Interviewer: What surface of translation initiation factor IF-3 does this minibinder cover?

The target sequence is MPQQRARINHQIRVPQVLLIDENGIRVGVIPTSEALRRAFSAELDLVEVAANLRPPVCKIMDFGKYQYEQAKSLSSQRKSQKSREEKEMRLGLKINNHDLQTKAKRVDLFISKGHKVQVTVVFRGREIAHKELGHEVMERFLRALTSPYRTDKSPLLQGKRLITIITPQ

The starting binder is SREELARSLRELIGIVERLIVQLGEIGEEMLKAEAENFLRKLRKNLARVREESEEYLRMFINNVRFFVEHAQRKVREAQ

The two are predicted to dock like this:
């Protein structure tokens, strides 16, 4: 996949963005100026994580750290082979709350046993036109987790899949 | 080299300090806030120039330079 530099701060020229704050909470669609004020008040950056959506999805985070860790993660992942300890959990775009909670409990169990978990939102057919919903499903799912975890990077859209890796803390 | 990175960081600090004043004068409050954020990071990275990854510092310097070019254009357009 060719690398694209994410737009940040002043480079985000649309009037509104769907904001995910520094804690991963979906704030919703707000004016870009307000999103910038919130990012700078937190001494962070506003980073456009899903530029092709309308409105684009932006997240408050430290861009320099994100950029550097993405570069390191790419090198590290090329050396690693799939571990039998890494589990995968797939989510559909239209997942109902009951199924989401059930899958969250399964991921909590994997995390409690020390497994890394790849969480994937899978888009089917024309669903790819609604990428913002995938980010929303991902954030809902991660908020439902109760076991201590960390994510080392933002979710990555690759083809018809939105992917993140979560690691036991 | 570390010495080259330190020189670039010090140069950018001076440029950004001047830009903060200029952006305030033309009413570009959001760009001014972004410049203030970069200035804090510039000072932190200069203080740690011998400890931080050279690759990170180069990426950071490139990000600041990209911002500076945009901010300077805004100042010129306002004059």
């Amino acid at each position: 996949m060719p690398q694209q530099r994410a737009r940040i701060n002043h480079q985000i020229r649309v009037p509104q963005v769907l904001l995910i704050d520094e804690n991963g909470i979906r704030v919703g669609v707000i004016p870009t100026s307000e999103a910038l004020r919130r990012a700078f008040s937190a001494e962070l950056d506003l980073v456009e994580v899903a530029a092709n959506l309308r409105p684009p999805v932006c997240k408050i985070m430290d861009f320099g750290k994100y950029q550097y860790e993405q570069a390191k993660s790419l090198s590290s992942q090329r050396k690693s082979q799939k571990s039998r300890e890494e589990k995968e959990m797939r989510l559909g775009l239209k997942i109902n709350n009951h199924d989401l909670q059930t899958k969250a409990k399964r991921v909590d169990l994997f995390i409690s046993k020390g497994h890394k978990v790849q969480v994937t939102v899978v888009f089917r057919g024309r669903e790819i036109a609604h990428k913002e919903l995938g980010h929303e499903v991902m954030e809902r799912f991660l908020r439902a987790l109760t076991s201590p975890y960390r994510t080392d990077k933002s979710p990555l859209l690759q083809g018809k899949r939105l992917i993140t890796i979560i690691t036991p803390q | 080299s570390r010495e080259e990175l330190a020189r670039s960081l010090r140069e950018l600090i001076g440029i950004v300090e001047r830009l903060i004043v200029q952006l305030g004068e033309i009413g570009e409050e959001m760009l001014k806030a972004e410049a203030e954020n970069f200035l804090r990071k510039l000072r932190k990275n200069l203080a740690r120039v011998r400890e931080e990854s050279e690759e990170y510092l180069r990426m950071f310097i490139n990000n600041v330079r990209f911002f500076v070019e945009h901010a300077q254009r805004k100042v010129r357009e306002a004059q």

Designer: The binder's second and third helices cover a polar target loop around Asn9 and His10, a helix bearing Phe40, the acidic Glu43, Asp45 and Asp62, and another helix carrying Gln67 and Tyr68. Every structure and binding outcome here is a computed prediction, not a measurement.

Interviewer: How does the design with F38Y fare?

Designer: Binder Phe38 has no lasting target contact. The swap is predicted to stabilize the complex, so this becomes the template, the best design so far. Tyrosine only grazes target Ile8 and Asn9, which hardly explains the gain.

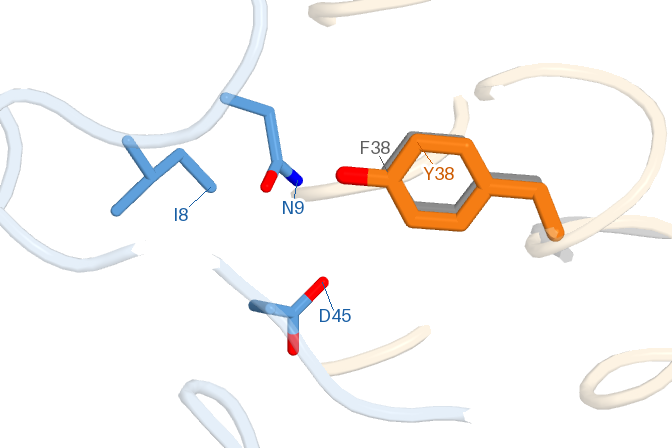
F38Y is shown with the old side chain gray, the new one orange, and target Ile8, Asn9 and Asp45 blue. Throughout, dashed lines are the polar contacts of just the one model drawn; the text follows the consensus of the predictions, so the two can differ.

Interviewer: What about A33L with S53P?

Designer: Binder Ala33 touches target Phe40, while Ser53, in a binder loop, touches and hydrogen-bonds to target Tyr68. The pair is predicted to be helpful and joins the template. Leucine reaches target Arg37 as well as Phe40, and proline still rests against Tyr68. Added packing or a stiffer loop could be responsible, but neither swap is tested alone.

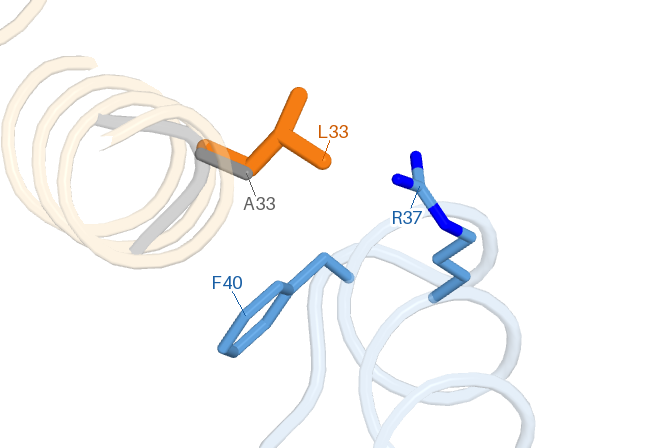
A33L appears beside target Arg37 and Phe40.

Interviewer: And N63D?

Designer: Binder Asn63 lies against target Phe63 and hydrogen-bonds to Gln67. This swap is predicted to be harmful and is dropped. Aspartate trades both contacts for a salt bridge to target Arg5, and some packing elsewhere goes. A negative charge may be unwelcome near the target's acidic patch.

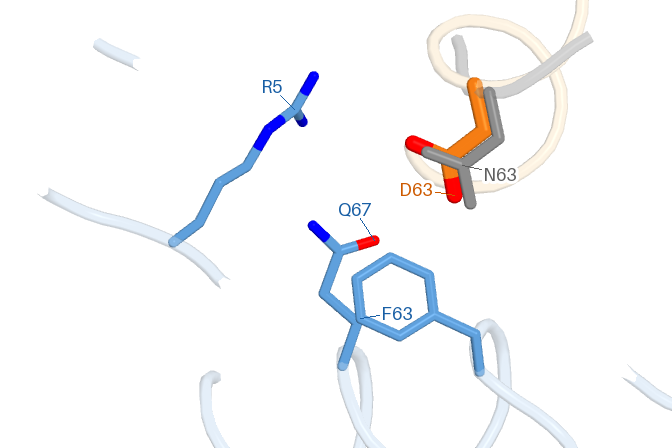
N63D is drawn with target Arg5, Phe63 and Gln67.

Interviewer: What does N37W do?

Designer: Binder Asn37 touches target Phe40 and Glu43 and hydrogen-bonds to the Leu44 backbone. Tryptophan is predicted to destabilize the complex, so the template stands. It touches all three residues but loses the hydrogen bond, and binder Lys41 switches from target Asp45 to Asp62. Its bulk probably disturbs the neighboring polar contacts.

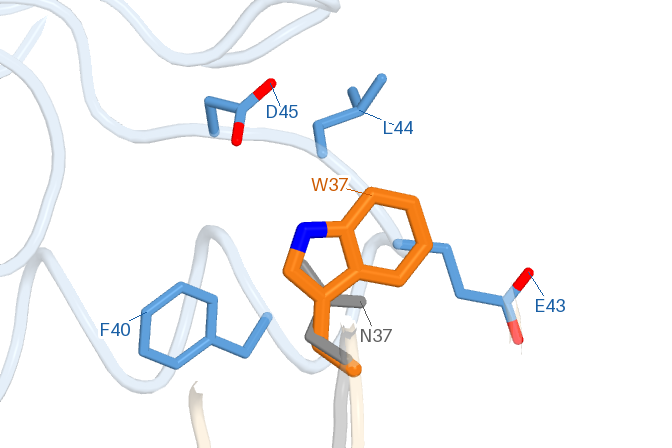
Target Phe40, Glu43, Leu44 and Asp45 accompany N37W.

Interviewer: How about E34A?

Designer: Binder Glu34 hydrogen-bonds to target Asn9 and His10, including the His10 backbone, and leans on Phe40. The swap is predicted to be very harmful and is left out. Alanine keeps only the Phe40 contact, and binder Arg40 loses its salt bridge to target Glu43. The glutamate's hydrogen bonds likely anchor the binder to the loop.

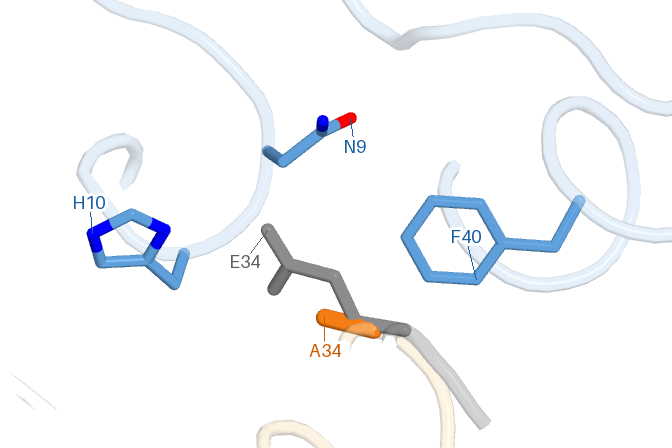
E34A is shown with target Asn9, His10 and Phe40.

Interviewer: What happens with N63Q?

Designer: This again replaces the asparagine that meets target Phe63 and Gln67. It is predicted to be harmless but brings no gain, so asparagine stays. Glutamine instead touches target Ile8 and hydrogen-bonds to Asp45. A neutral amide can apparently find compensating partners here.

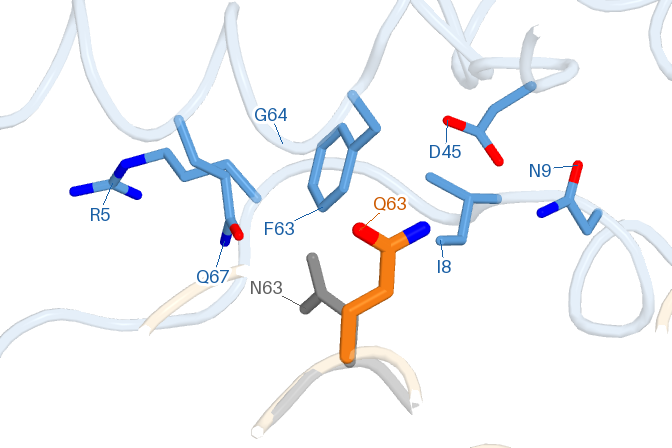
N63Q appears among target residues including Ile8, Asp45, Phe63 and Gln67.

Interviewer: And E34H together with N63L?

Designer: Binder Glu34 bonds to target Asn9 and His10, and binder Asn63 to target Gln67. Together the swaps are predicted to destabilize the complex, and neither is kept. Histidine touches target Asn9 and Phe40, and leucine touches target Phe63, but both positions lose their hydrogen bonds. Losing the loop anchor is a plausible cause, though the effects cannot be separated.

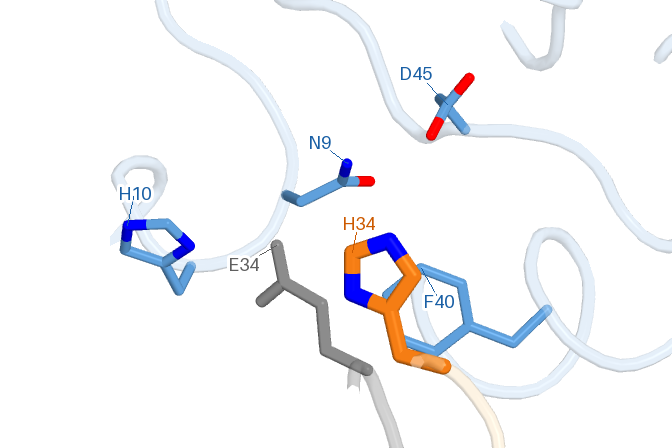
E34H is drawn beside target Asn9, His10, Phe40 and Asp45.

Interviewer: What comes of E55D?

Designer: Binder Glu55 rests against target Tyr68. The prediction is essentially unchanged, and the template stays. Aspartate keeps that contact, suggesting the extra length is unnecessary.

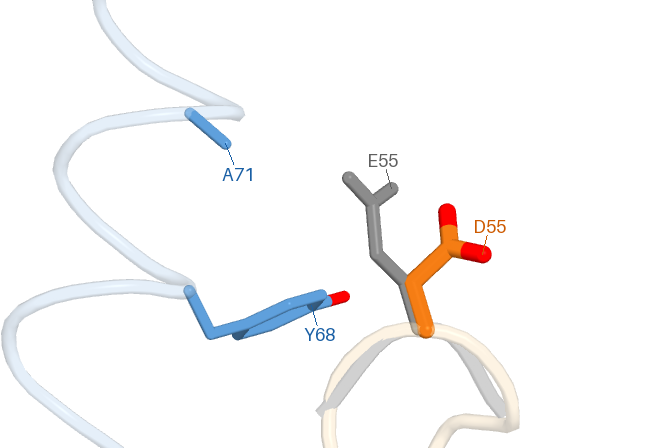
E55D appears with target Tyr68 and Ala71.

Interviewer: How does Y56I compare?

Designer: Binder Tyr56 lies across target Gly64, Lys65 and Tyr68. Isoleucine is predicted to be harmful, so tyrosine remains. Only the Tyr68 contact survives, and binder Pro53 parts from that same ring. A short, branched side chain probably cannot cover this stretch of helix as a broad ring does.

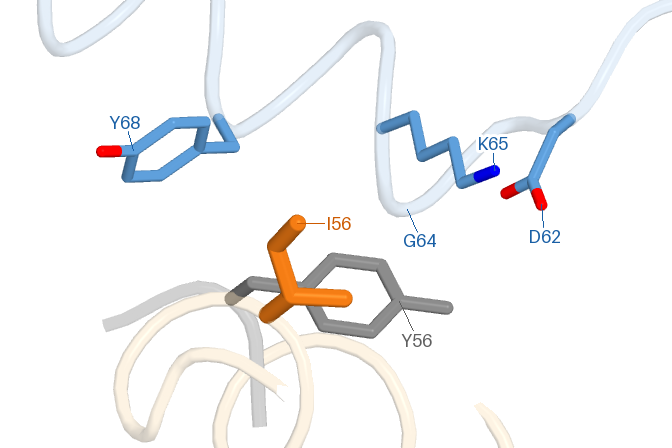
Target Asp62, Gly64, Lys65 and Tyr68 are shown around Y56I.

Interviewer: What about M30W?

Designer: Binder Met30 nestles against target Ser33, Leu36, Arg37 and Phe40. The swap is predicted to destabilize the complex and is set aside. Tryptophan misses Phe40, and binder Arg40 loses its hydrogen bond to that residue's backbone. The large, rigid ring may shift the helix where flexible methionine adapts.

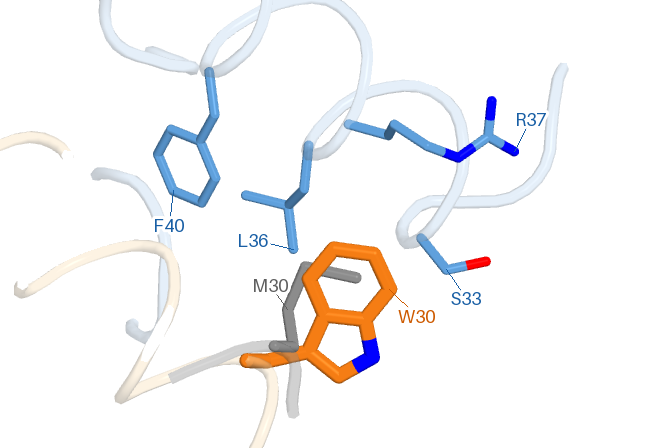
M30W is drawn with target Ser33, Leu36, Arg37 and Phe40.

Interviewer: And M30Y?

Designer: Methionine starts with those same contacts. Tyrosine is also predicted to be harmful, leaving the template as it is. It touches target Ser33 and hydrogen-bonds to Arg37 but gives up Leu36 and Phe40, and binder Arg40 again loses its backbone bond. The new polar contact seemingly cannot offset a poorer fit.

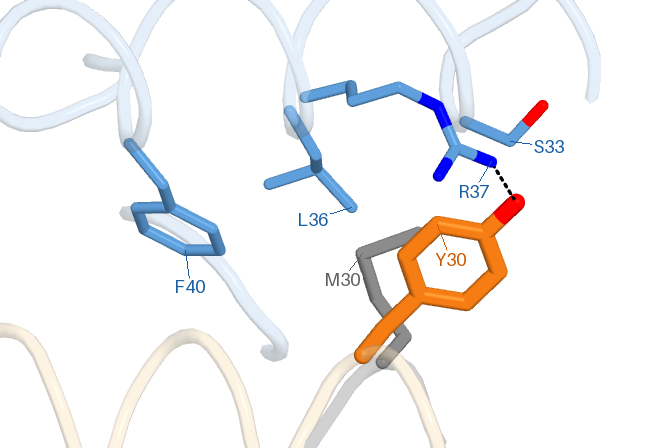
M30Y appears against target Ser33, Leu36, Arg37 and Phe40.

Interviewer: What does K41R do?

Designer: Binder Lys41 forms a salt bridge with target Asp45. Arginine is predicted to stabilize the complex and enters the template. It bridges both target Asp45 and Asp62 and hydrogen-bonds to the backbone of Glu43 and Leu44. Binder Tyr38 and Tyr56 also gain hydrogen bonds, to target Asn9 and Asp62 respectively. Since the charge is unchanged, the benefit likely comes from arginine's broad guanidinium group, which can engage several oxygens at once.

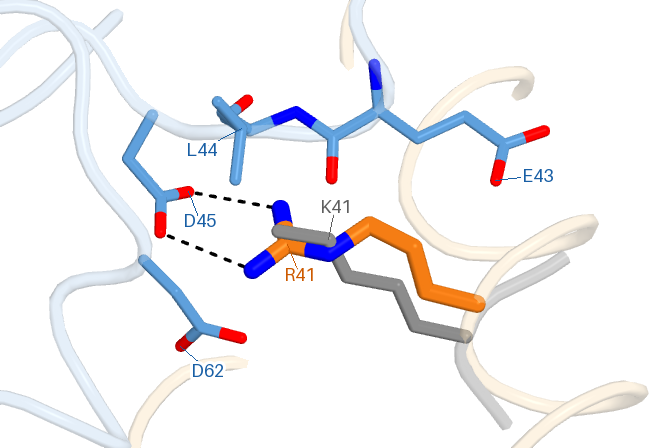
K41R is shown with target Glu43, Leu44, Asp45 and Asp62.

Interviewer: How does E34K fare on that template?

Designer: Here binder Glu34 touches target Asn9 and Phe40 and hydrogen-bonds to the His10 side chain and backbone. The swap is predicted to destabilize the complex greatly, so glutamate stays. Lysine abandons His10 for target Asp45 and the Leu44 backbone, while binder Leu31 and Tyr38 lose contacts with the loop. A new salt bridge apparently cannot replace the hold on target His10.

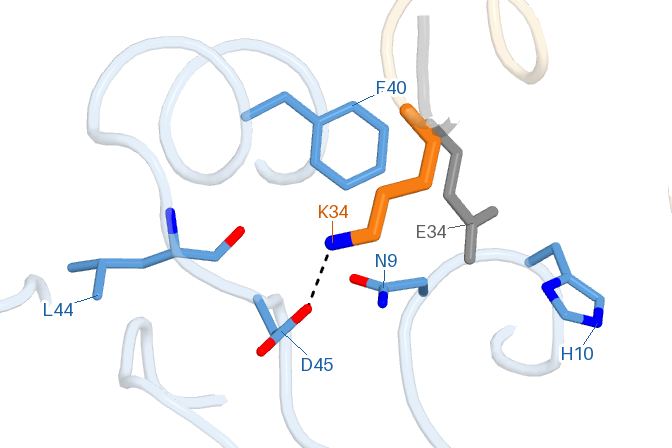
E34K is drawn among target Asn9, His10, Phe40, Leu44 and Asp45.

Interviewer: What about M30F with N37S?

Designer: Binder Met30 now touches just target Ser33 and Leu36, while binder Asn37 meets target Phe40 and the Leu44 backbone. The pair is predicted to be neutral and is not carried forward. Phenylalanine adds contact with target Arg37, and serine hydrogen-bonds to the Phe40 backbone instead of Leu44. A ring can therefore fit at binder position 30, at least alongside serine, though the swaps might offset each other.

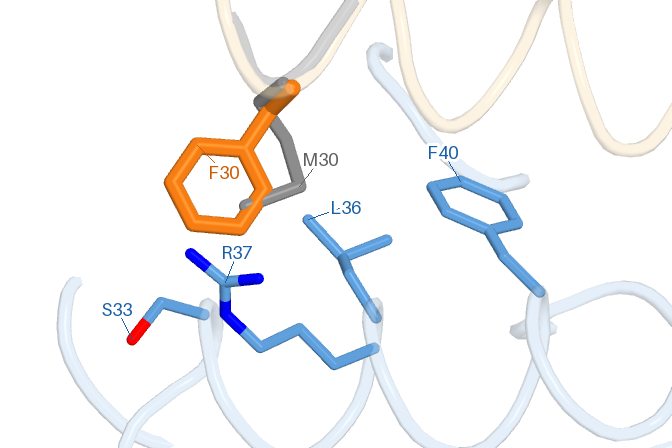
Target Ser33, Leu36, Arg37 and Phe40 accompany M30F.

Interviewer: And E55D with binder Arg41 in place?

Designer: Binder Glu55 still touches target Tyr68. Again the swap is predicted to make little difference, and glutamate remains. Aspartate holds the same contact, so either acid seems adequate.

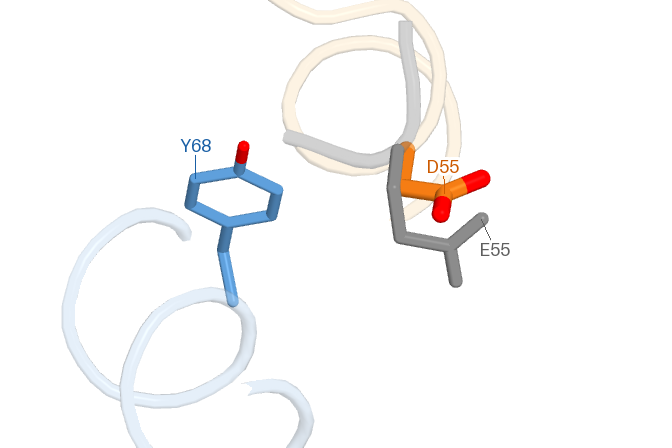
E55D is shown beside target Tyr68.

Interviewer: What happens with L31H?

Designer: Binder Leu31 sits against target His10. Histidine is predicted to be harmless, with no gain to carry forward. It merely brushes His10, so close packing from this position may matter little.

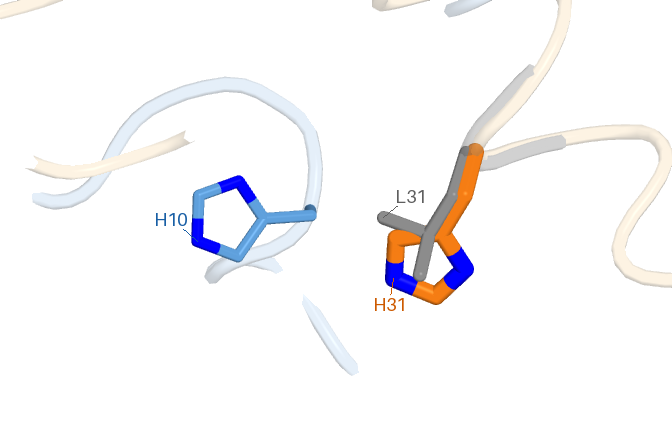
L31H appears with target His10.

Interviewer: How about H70T?

Designer: Binder His70 also touches target His10. The swap is predicted to be neither helpful nor harmful, and the template stands. Threonine keeps the contact and adds a hydrogen bond, while binder Glu34 regains one to target Asn9. These bonds may only repay the cost of displacing water.

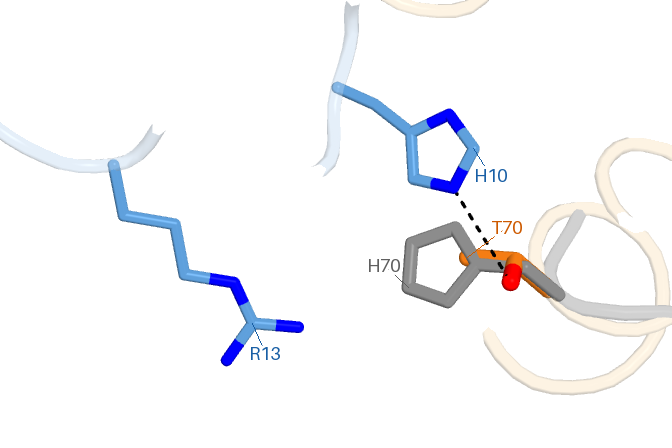
H70T is drawn with target His10 and Arg13.

Interviewer: Which design is best overall?

Designer: The one combining F38Y, A33L, S53P and K41R, which together are predicted to stabilize the complex greatly relative to the start.

Its sequence is SREELARSLRELIGIVERLIVQLGEIGEEMLKLEAENYLRRLRKNLARVREEPEEYLRMFINNVRFFVEHAQRKVREAQ

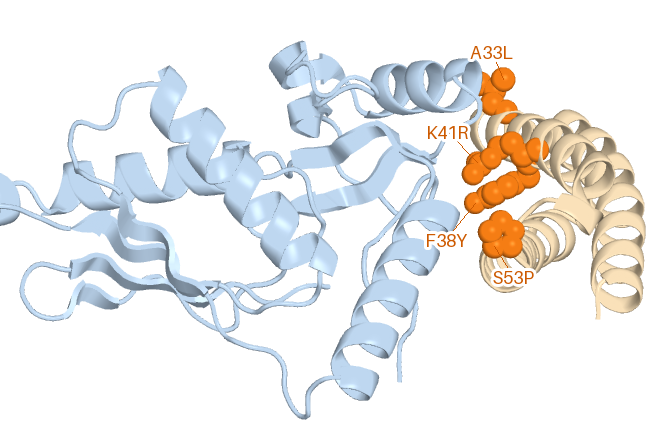
The whole final complex shows the target in pale blue, the binder in pale orange, and side chains changed from the start as orange spheres.

Interviewer: What does this target want from a binder?

Designer: The predictions favor glutamate at binder position 34 to hold target His10, arginine at 41 for the acidic patch, and tyrosine at 56 to span the helix from target Gly64 to Tyr68. Around these, they favor binder Tyr38, Leu33 and Pro53 as a pair, flexible methionine at 30, a small polar residue at 37 and a neutral amide at 63. Binder positions 31, 55 and 70 tolerate the swaps tried. The predictions argue against tryptophan or tyrosine at 30, tryptophan at 37, isoleucine at 56, aspartate at 63 and, above all, giving up the binder's Glu34.